Nanobody mutants against a bacterial HesB/YadR/YfhF-family protein

The surface this nanobody covers on its target, a bacterial HesB/YadR/YfhF-family protein, spans a helix, neighboring strands and a short loop. Hydrophobic side chains lie there among acidic ones.

Target sequence: MIITDEAKKILEEAFVSNDCDCLKATLQKSCCGTSLVFYLGKLEDGDEPVSINGISVLMEDDVRKRAESVTITVENGELAIHDDASSGCC

Starting nanobody: EVQLLESGGGEVQPGGSLRLSCAASGFTDGYSYDSWYRQAPGKQREWVSYILQSGTTYYAESVKGRFTISRDNAKNTLYLQMSSLRAEDTAVYYCAKFTVPLELGSGGRSPAVWGQGTLVTVKP

Computed backbone of the complex, before any changes:
């Protein structure tokens, strides 16, 4: 999983603005299979986040495996997700 | 809910300058950065610049050194100072406020609130 330096800076600002300290990831079903979804959250006692370019990302083992091909970046001034395994159908 | 209104557009000669304003009304909590975009006739909307809550600024390569983004928090107003204007800068300019996604799936983009746009015409 990759988080670019530019995406990191936007995420850090979002953490401060929203009183959060991590990015959470989950798998959701879509019409073309499973989709990886990220959202802001707060770490709690017992959480085991991974550090990606200095960003704490909380995800379960199956989510982590799915996220190996993901890049969080900035495209055309917007935070964006590239996922080589994405179906793109929806 | 926040509303954005751009102003300051107009007609200008090449090499000229304009200052665009974007007035925000309503509550702006939950938005992480402000930006300017532009859309020339027949083209896709193009990113111009953004400014983070910290005040750090970023620019598209095509405008670096000519455009300056700034923000007046007391007035809830975003600015774009444009100088050394060229014909290719002719476009409708939009301001936007972005959240970092509460949910971002594959191929997703950050949710945003957009203004209605202000036209800048650089006459050859």
């Amino acid at each position: 999983m990759i988080i670019t330096d530019e995406a990191k800076k936007i995420l850090e600002e979002a953490f401060v603005s929203n009183d959060c300290d991590c990015l959470k990831a989950t798998l959701q079903k879509s019409c073309c299979g499973t989709s990886l979804v990220f959202y802001l959250g707060k770490l709690e006692d017992g959480d085991e986040p991974v550090s990606i370019n200095g960003i704490s990302v909380l995800m379960e083992d199956d989510v982590r495996k799915r996220a190996e091909s993901v890049t969080i970046t900035v495209e055309n001034g917007e935070l964006a997700i590239h996922d080589d395994a994405s179906s793109g159908c929806c | 809910e926040v509303q954005l209104l751009e102003s300051g557009g107009g007609e200008v000669q090449p090499g000229g300058s304009l200052r665009l304003s974007c007035a925000a009304s309503g509550f702006t909590d939950g938005y992480s950065y402000d930006s300017w975009y532009r859309q020339a006739p027949g083209k896709q909307r193009e990113w111009v610049s953004y400014i983070l809550q910290s005040g750090t600024t970023y620019y598209a390569e095509s405008v670096k050194g000519r455009f300056t983004i700034s923000r007046d928090n007391a007035k809830n107003t975003l600015y774009l100072q444009m100088s050394s204007l060229r014909a290719e800068d002719t476009a409708v300019y939009y301001c936007a406020k972005f959240t970092v996604p509460l949910e971002l799936g594959s191929g997703g983009r950050s949710p945003a609130v957009w203004g209605q746009g202000t036209l800048v015409t650089v006459k050859p």

Every structure and binding outcome here is computed by a predictive model rather than measured. Numbering runs sequentially along each chain, and residues belong to the nanobody unless assigned to the target. Each mutant is made from the best design so far, the incumbent, which stays unless beaten.

1. Leu102 in CDR3 grazes target Phe38, Tyr39 and Leu40. Is L102P harmful or helpful? Prediction: harmful, apparently. No reliable binding pose emerges. Proline restricts the backbone and may disturb the nearby backbone hydrogen bond between Leu104 and target Phe38.

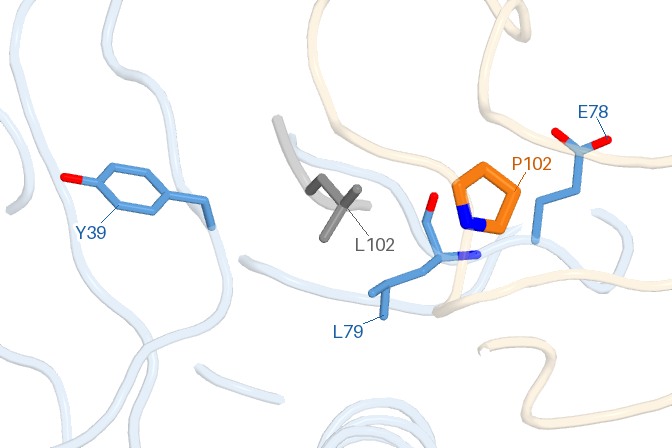
L102P overlaid on the incumbent's pose, with the old side chain gray, the new one orange, and target Tyr39, Glu78 and Leu79 blue. Each close-up shows one of several predicted models, with close polar atoms joined by dashes; the description keeps to bonds found in a majority of the models.

2. Leu52 in CDR2 rests against Glu13 of the target helix. Does L52R compromise binding relative to the incumbent? Prediction: yes, it does. The mutant cannot be placed with confidence. Arginine beside glutamate looks attractive, but this spot may need compact hydrophobic packing more than charge.

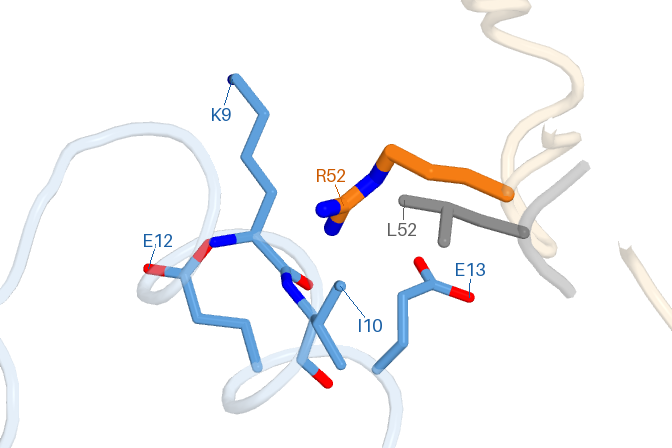
L52R overlaid on the incumbent's pose, beside target Lys9, Ile10, Glu12 and Glu13.

3. Leu52 and Ser54 meet target Glu13, the serine through hydrogen bonds, while Glu103 lies against target Val37. Judge the L52K, S54R, E103Q mutant: does binding drop? Prediction: yes, it drops. Its pose is uncertain. Long cationic side chains may crowd the helix, though no single mutation can be blamed.

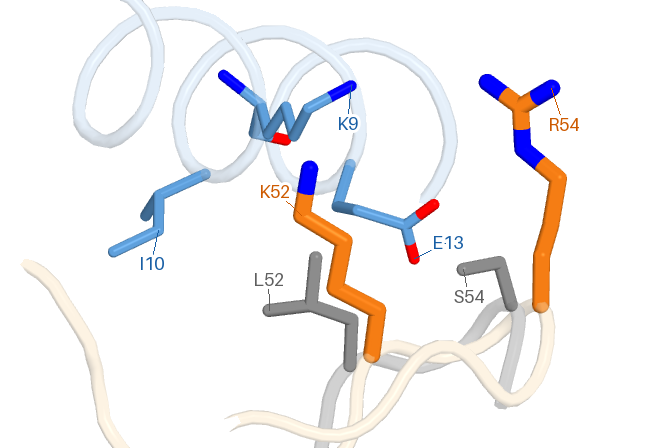
L52K and S54R overlaid on the incumbent's pose, beside target Lys9, Ile10 and Glu13.

4. The Gln53 backbone hydrogen-bonds to target Glu13, and Phe98 leans on target Glu78. Would Q53R with F98G be a gain or a loss? Prediction: a loss. No dependable pose is found. Trading a ring for glycine could loosen the base of CDR3, but the arginine may also contribute.

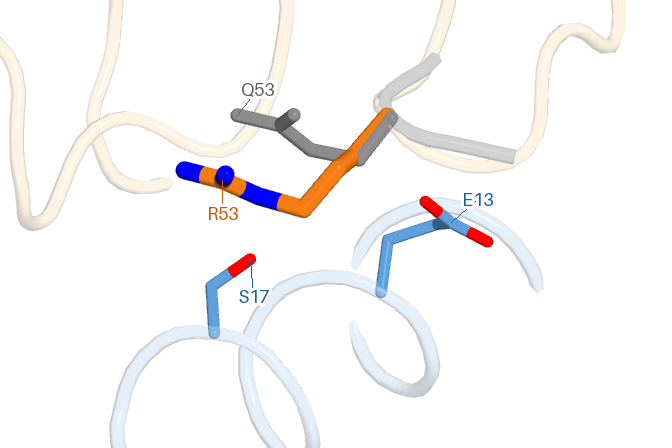
Q53R overlaid on the incumbent's pose, beside target Glu13 and Ser17.

5. In CDR3, Glu103 contacts target Val37, Gly105 brushes target Leu36, Val37 and Ile81, and Ser106 skims the area around target Asp83. Do E103S, G105Y and S106V sacrifice binding strength? Prediction: no, strength improves, and all three are carried forward. Tyr105 now covers target Val37 and Val106 meets target Asp83, while Ser103 makes only glancing contact. Fuller coverage of the strands plausibly helps, with credit going to the group.

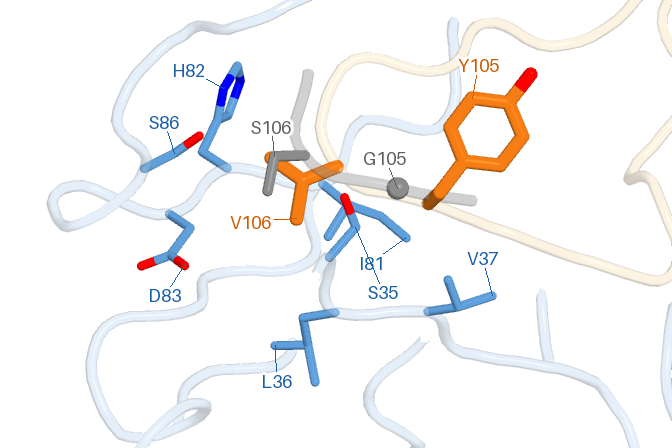
S106V and G105Y with target Ser35, Leu36, Val37, Ile81, His82, Asp83 and Ser86.

6. Ser54 hydrogen-bonds to target Glu13, Tyr58 rests on target Glu6, and Gly108 grazes target Leu79. If the incumbent acquires S54D, Y58L and G108R, which way does binding move? Prediction: steeply downward, most likely. With no trustworthy pose, repulsion between Asp54 and target Glu13 is only one candidate explanation.

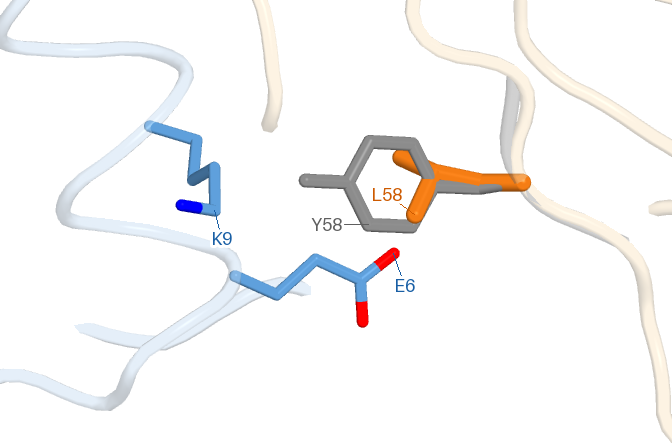
Y58L overlaid on the incumbent's pose, beside target Glu6 and Lys9.

7. Tyr50 hydrogen-bonds to target Glu6, Leu52 contacts target Lys9 and Glu13, and Ser103 brushes target Phe38 and Tyr39. Is combining Y50R, L52K and S103L harmful or helpful? Prediction: very harmful, apparently. The placement is unreliable. Positive charge again seems a poor substitute for CDR2 packing, although Leu103 could share the blame.

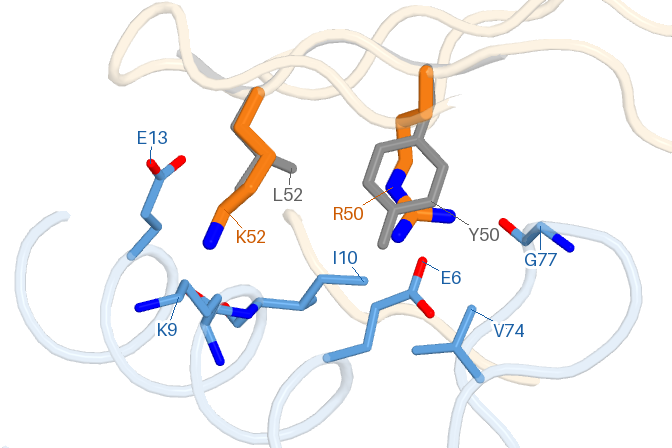
Y50R and L52K overlaid on the incumbent's pose, beside target Glu6, Lys9, Ile10, Glu13, Val74 and Gly77.

8. Ser110 in CDR3 only just reaches target Leu79. Does S110L compromise binding? Prediction: no, it is a large improvement, and this mutant becomes the incumbent. Leu110 nestles against target Leu79, and its backbone hydrogen-bonds to target Glu78. Burying leucine against leucine probably outweighs the packing that Leu104 loses on target Phe38 and Ile81.

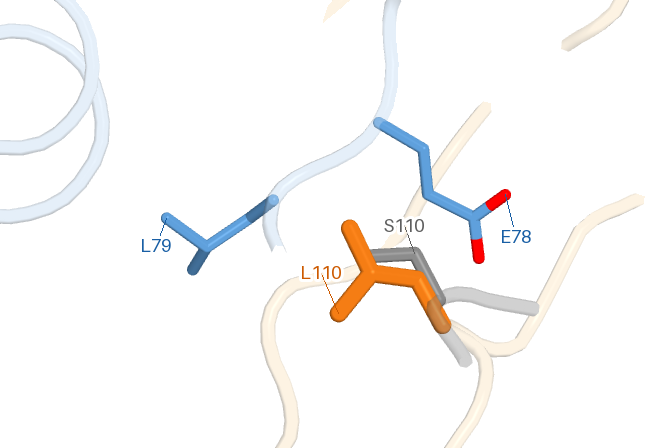
S110L with target Glu78 and Leu79.

9. Arg109 in CDR3 forms a salt bridge with target Glu78. Judge the R109G mutant: does binding drop? Prediction: yes, sharply. No convincing pose remains. Glycine removes the charge pair and adds flexibility, and either could be costly.

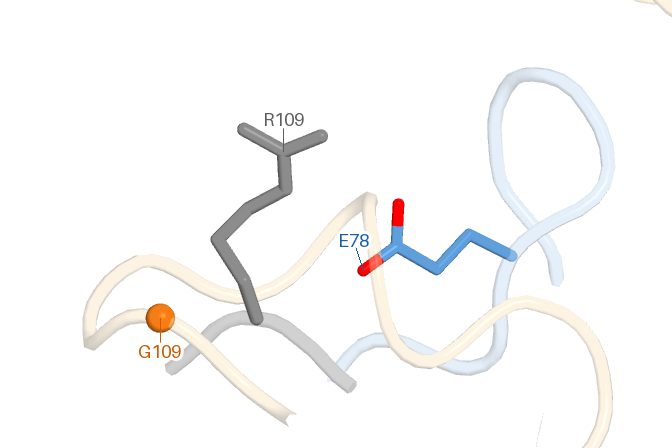
R109G overlaid on the incumbent's pose, beside target Glu78.

10. Tyr50 hydrogen-bonds to target Glu6 and sits against target Ile10, Val74 and Gly77, while Pro101 skims target Leu40. Would Y50P with P101N be a gain or a loss? Prediction: a heavy loss. Pro50 keeps no stable contact, and Asn101 remains peripheral. Losing the ring that spans the target's helix and loop is the likelier cause, though it is not tested alone.

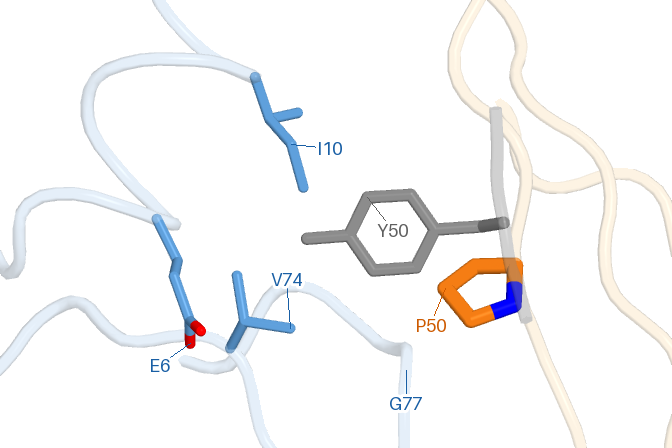
Y50P with target Glu6, Ile10, Val74 and Gly77.

11. Gln53 offers its backbone to target Glu13, and Phe98 covers target Glu78. Do Q53E and F98P sacrifice binding strength? Prediction: yes, a great deal. The pose is unresolved. Glu53 may repel target Glu13, proline may misshape CDR3, or both.

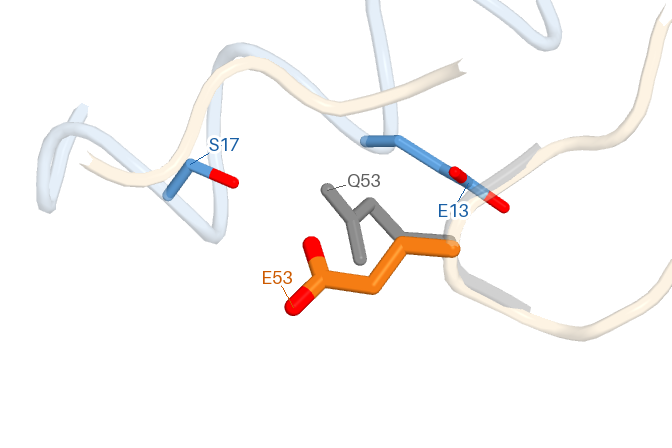
Q53E overlaid on the incumbent's pose, beside target Glu13 and Ser17.

12. Tyr33 in CDR1 lies on target Ile10 and hydrogen-bonds to the backbone of target Gly77. If the incumbent acquires Y33W, which way does binding move? Prediction: upward, most likely, so the mutation is adopted. Trp33 keeps the packing without the hydrogen bond, while Tyr31 gains a hydrogen bond to target Glu13 and contact with target Ala14. The benefit may come from CDR1 settling against the helix.

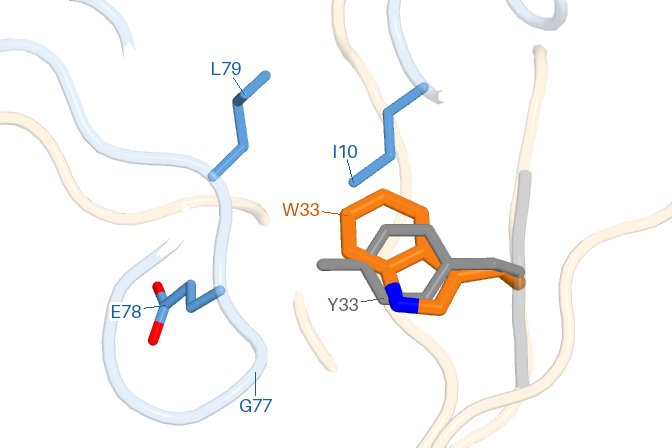
Y33W with target Ile10, Gly77, Glu78 and Leu79.

13. Leu52 contacts target Ile10 and Glu13, Phe98 contacts target Glu78, and Leu102 pairs backbones with target Leu40. Is combining L52F, F98R and L102K harmful or helpful? Prediction: very harmful, apparently. Those contacts persist, and Arg98 even adds a salt bridge to target Glu78, so they do not explain the result. Hydrogen bonds lost elsewhere, from Tyr31 to target Glu13 and Tyr50 to target Glu6, may matter.

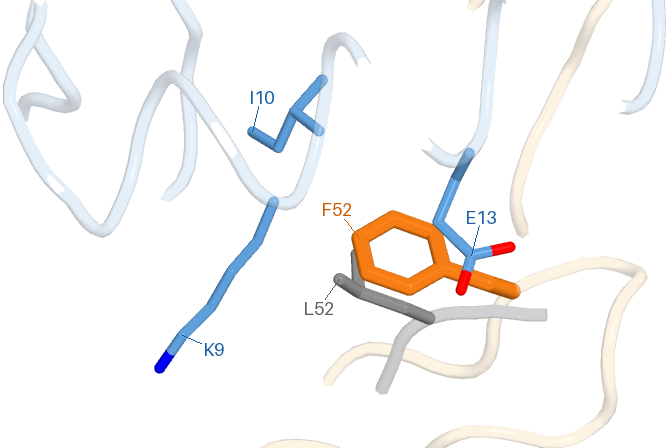
L52F with target Lys9, Ile10 and Glu13.

14. Trp33 rests on target Ile10, and Val106 on target Leu36, Ile81 and Asp83. Do W33Y and V106P compromise binding? Prediction: no, they improve it, and both are kept. Tyr33 hydrogen-bonds to the backbones of target Gly77 and Leu79, while Pro106 retains valine's partners. This design differs from the lower-ranked mutant 8 only by V106P, which suggests that proline helps, perhaps by stiffening the loop.

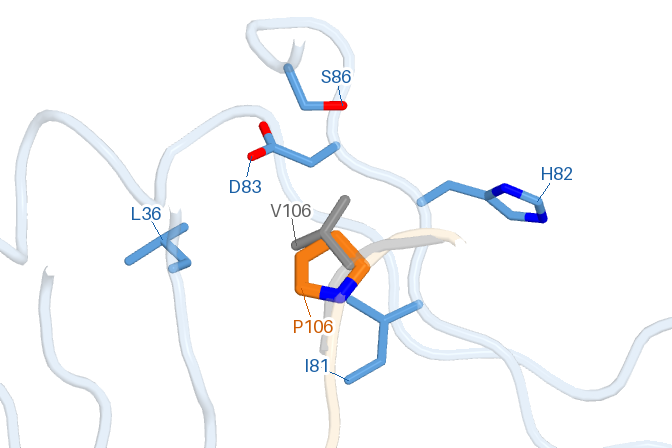
V106P with target Leu36, Ile81, His82, Asp83 and Ser86.

15. Arg109 lies along target Glu78 and pairs with its charge. Judge the R109Y mutant: does binding drop? Prediction: yes, severely. No credible pose results. Since both tyrosine and glycine fare badly here, positive charge probably matters more than bulk.

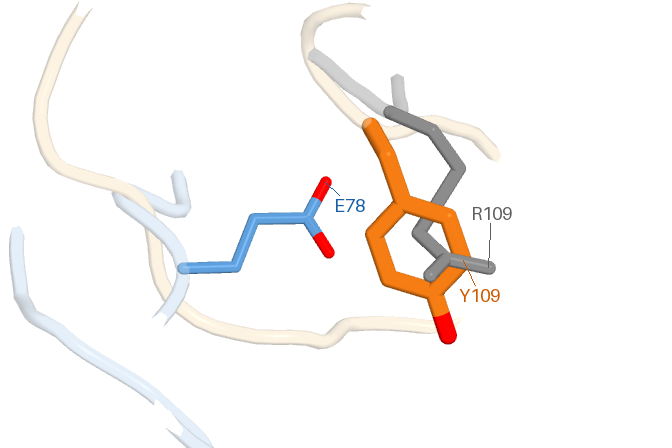
R109Y overlaid on the incumbent's pose, beside target Glu78.

16. Phe98 meets target Glu78, and Leu102 fits against target Asn18 and Leu40. Would F98H with L102R be a gain or a loss? Prediction: a large loss. His98 finds no lasting contact, Arg102 keeps only the backbone hydrogen bond with target Leu40, and Tyr31 loses hold of target Glu13 and Ala14. Lost packing at either mutated position could be responsible.

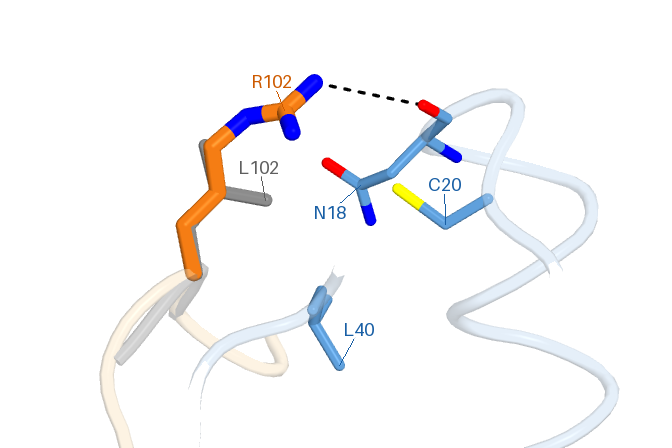
L102R with target Asn18, Cys20 and Leu40.

The best design is mutant 14, which differs from the start by E103S, G105Y, S106P and S110L. Its predicted binding is far better than the start's, and its interface is confidently modelled.

Final nanobody: EVQLLESGGGEVQPGGSLRLSCAASGFTDGYSYDSWYRQAPGKQREWVSYILQSGTTYYAESVKGRFTISRDNAKNTLYLQMSSLRAEDTAVYYCAKFTVPLSLYPGGRLPAVWGQGTLVTVKP

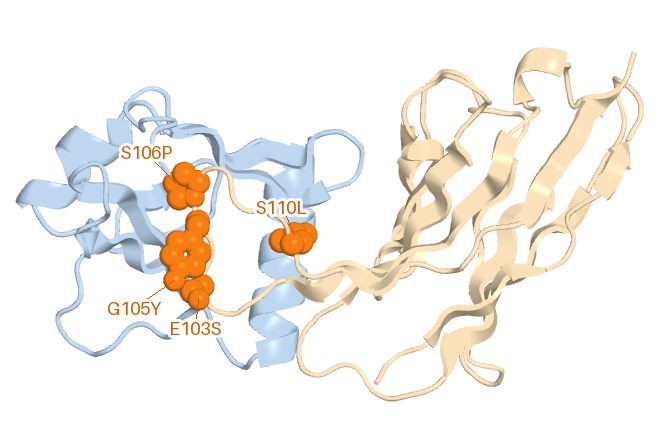
The final complex, with the target pale blue, the nanobody pale orange, and side chains that differ from the start as orange spheres.

What, then, does this target want? Along its strands, the predictions most clearly favor a positive Arg109 against target Glu78 and a hydrophobic Leu110 against target Leu79. They also favor Pro106 over target Leu36 and Ile81, with Tyr105 on target Val37 supported only as part of a group. Backbone hydrogen bonds from Leu102, Leu104 and Gly107 fasten CDR3 to target Leu40, Phe38 and Ile81, respectively. Along the helix, the favored designs have aromatic residues at 31, 33 and 50, a compact hydrophobic Leu52, and a small Ser54 hydrogen-bonding to target Glu13.

The predictions disfavor glycine or tyrosine at 109, proline at 102 and arginine at 52. On the weaker evidence of combined mutations, they also disfavor replacing Tyr50 or Phe98, or adding charge at 53, 54 or 102. Acidic as this surface is, extra positive charge does not appear to make up for lost fit.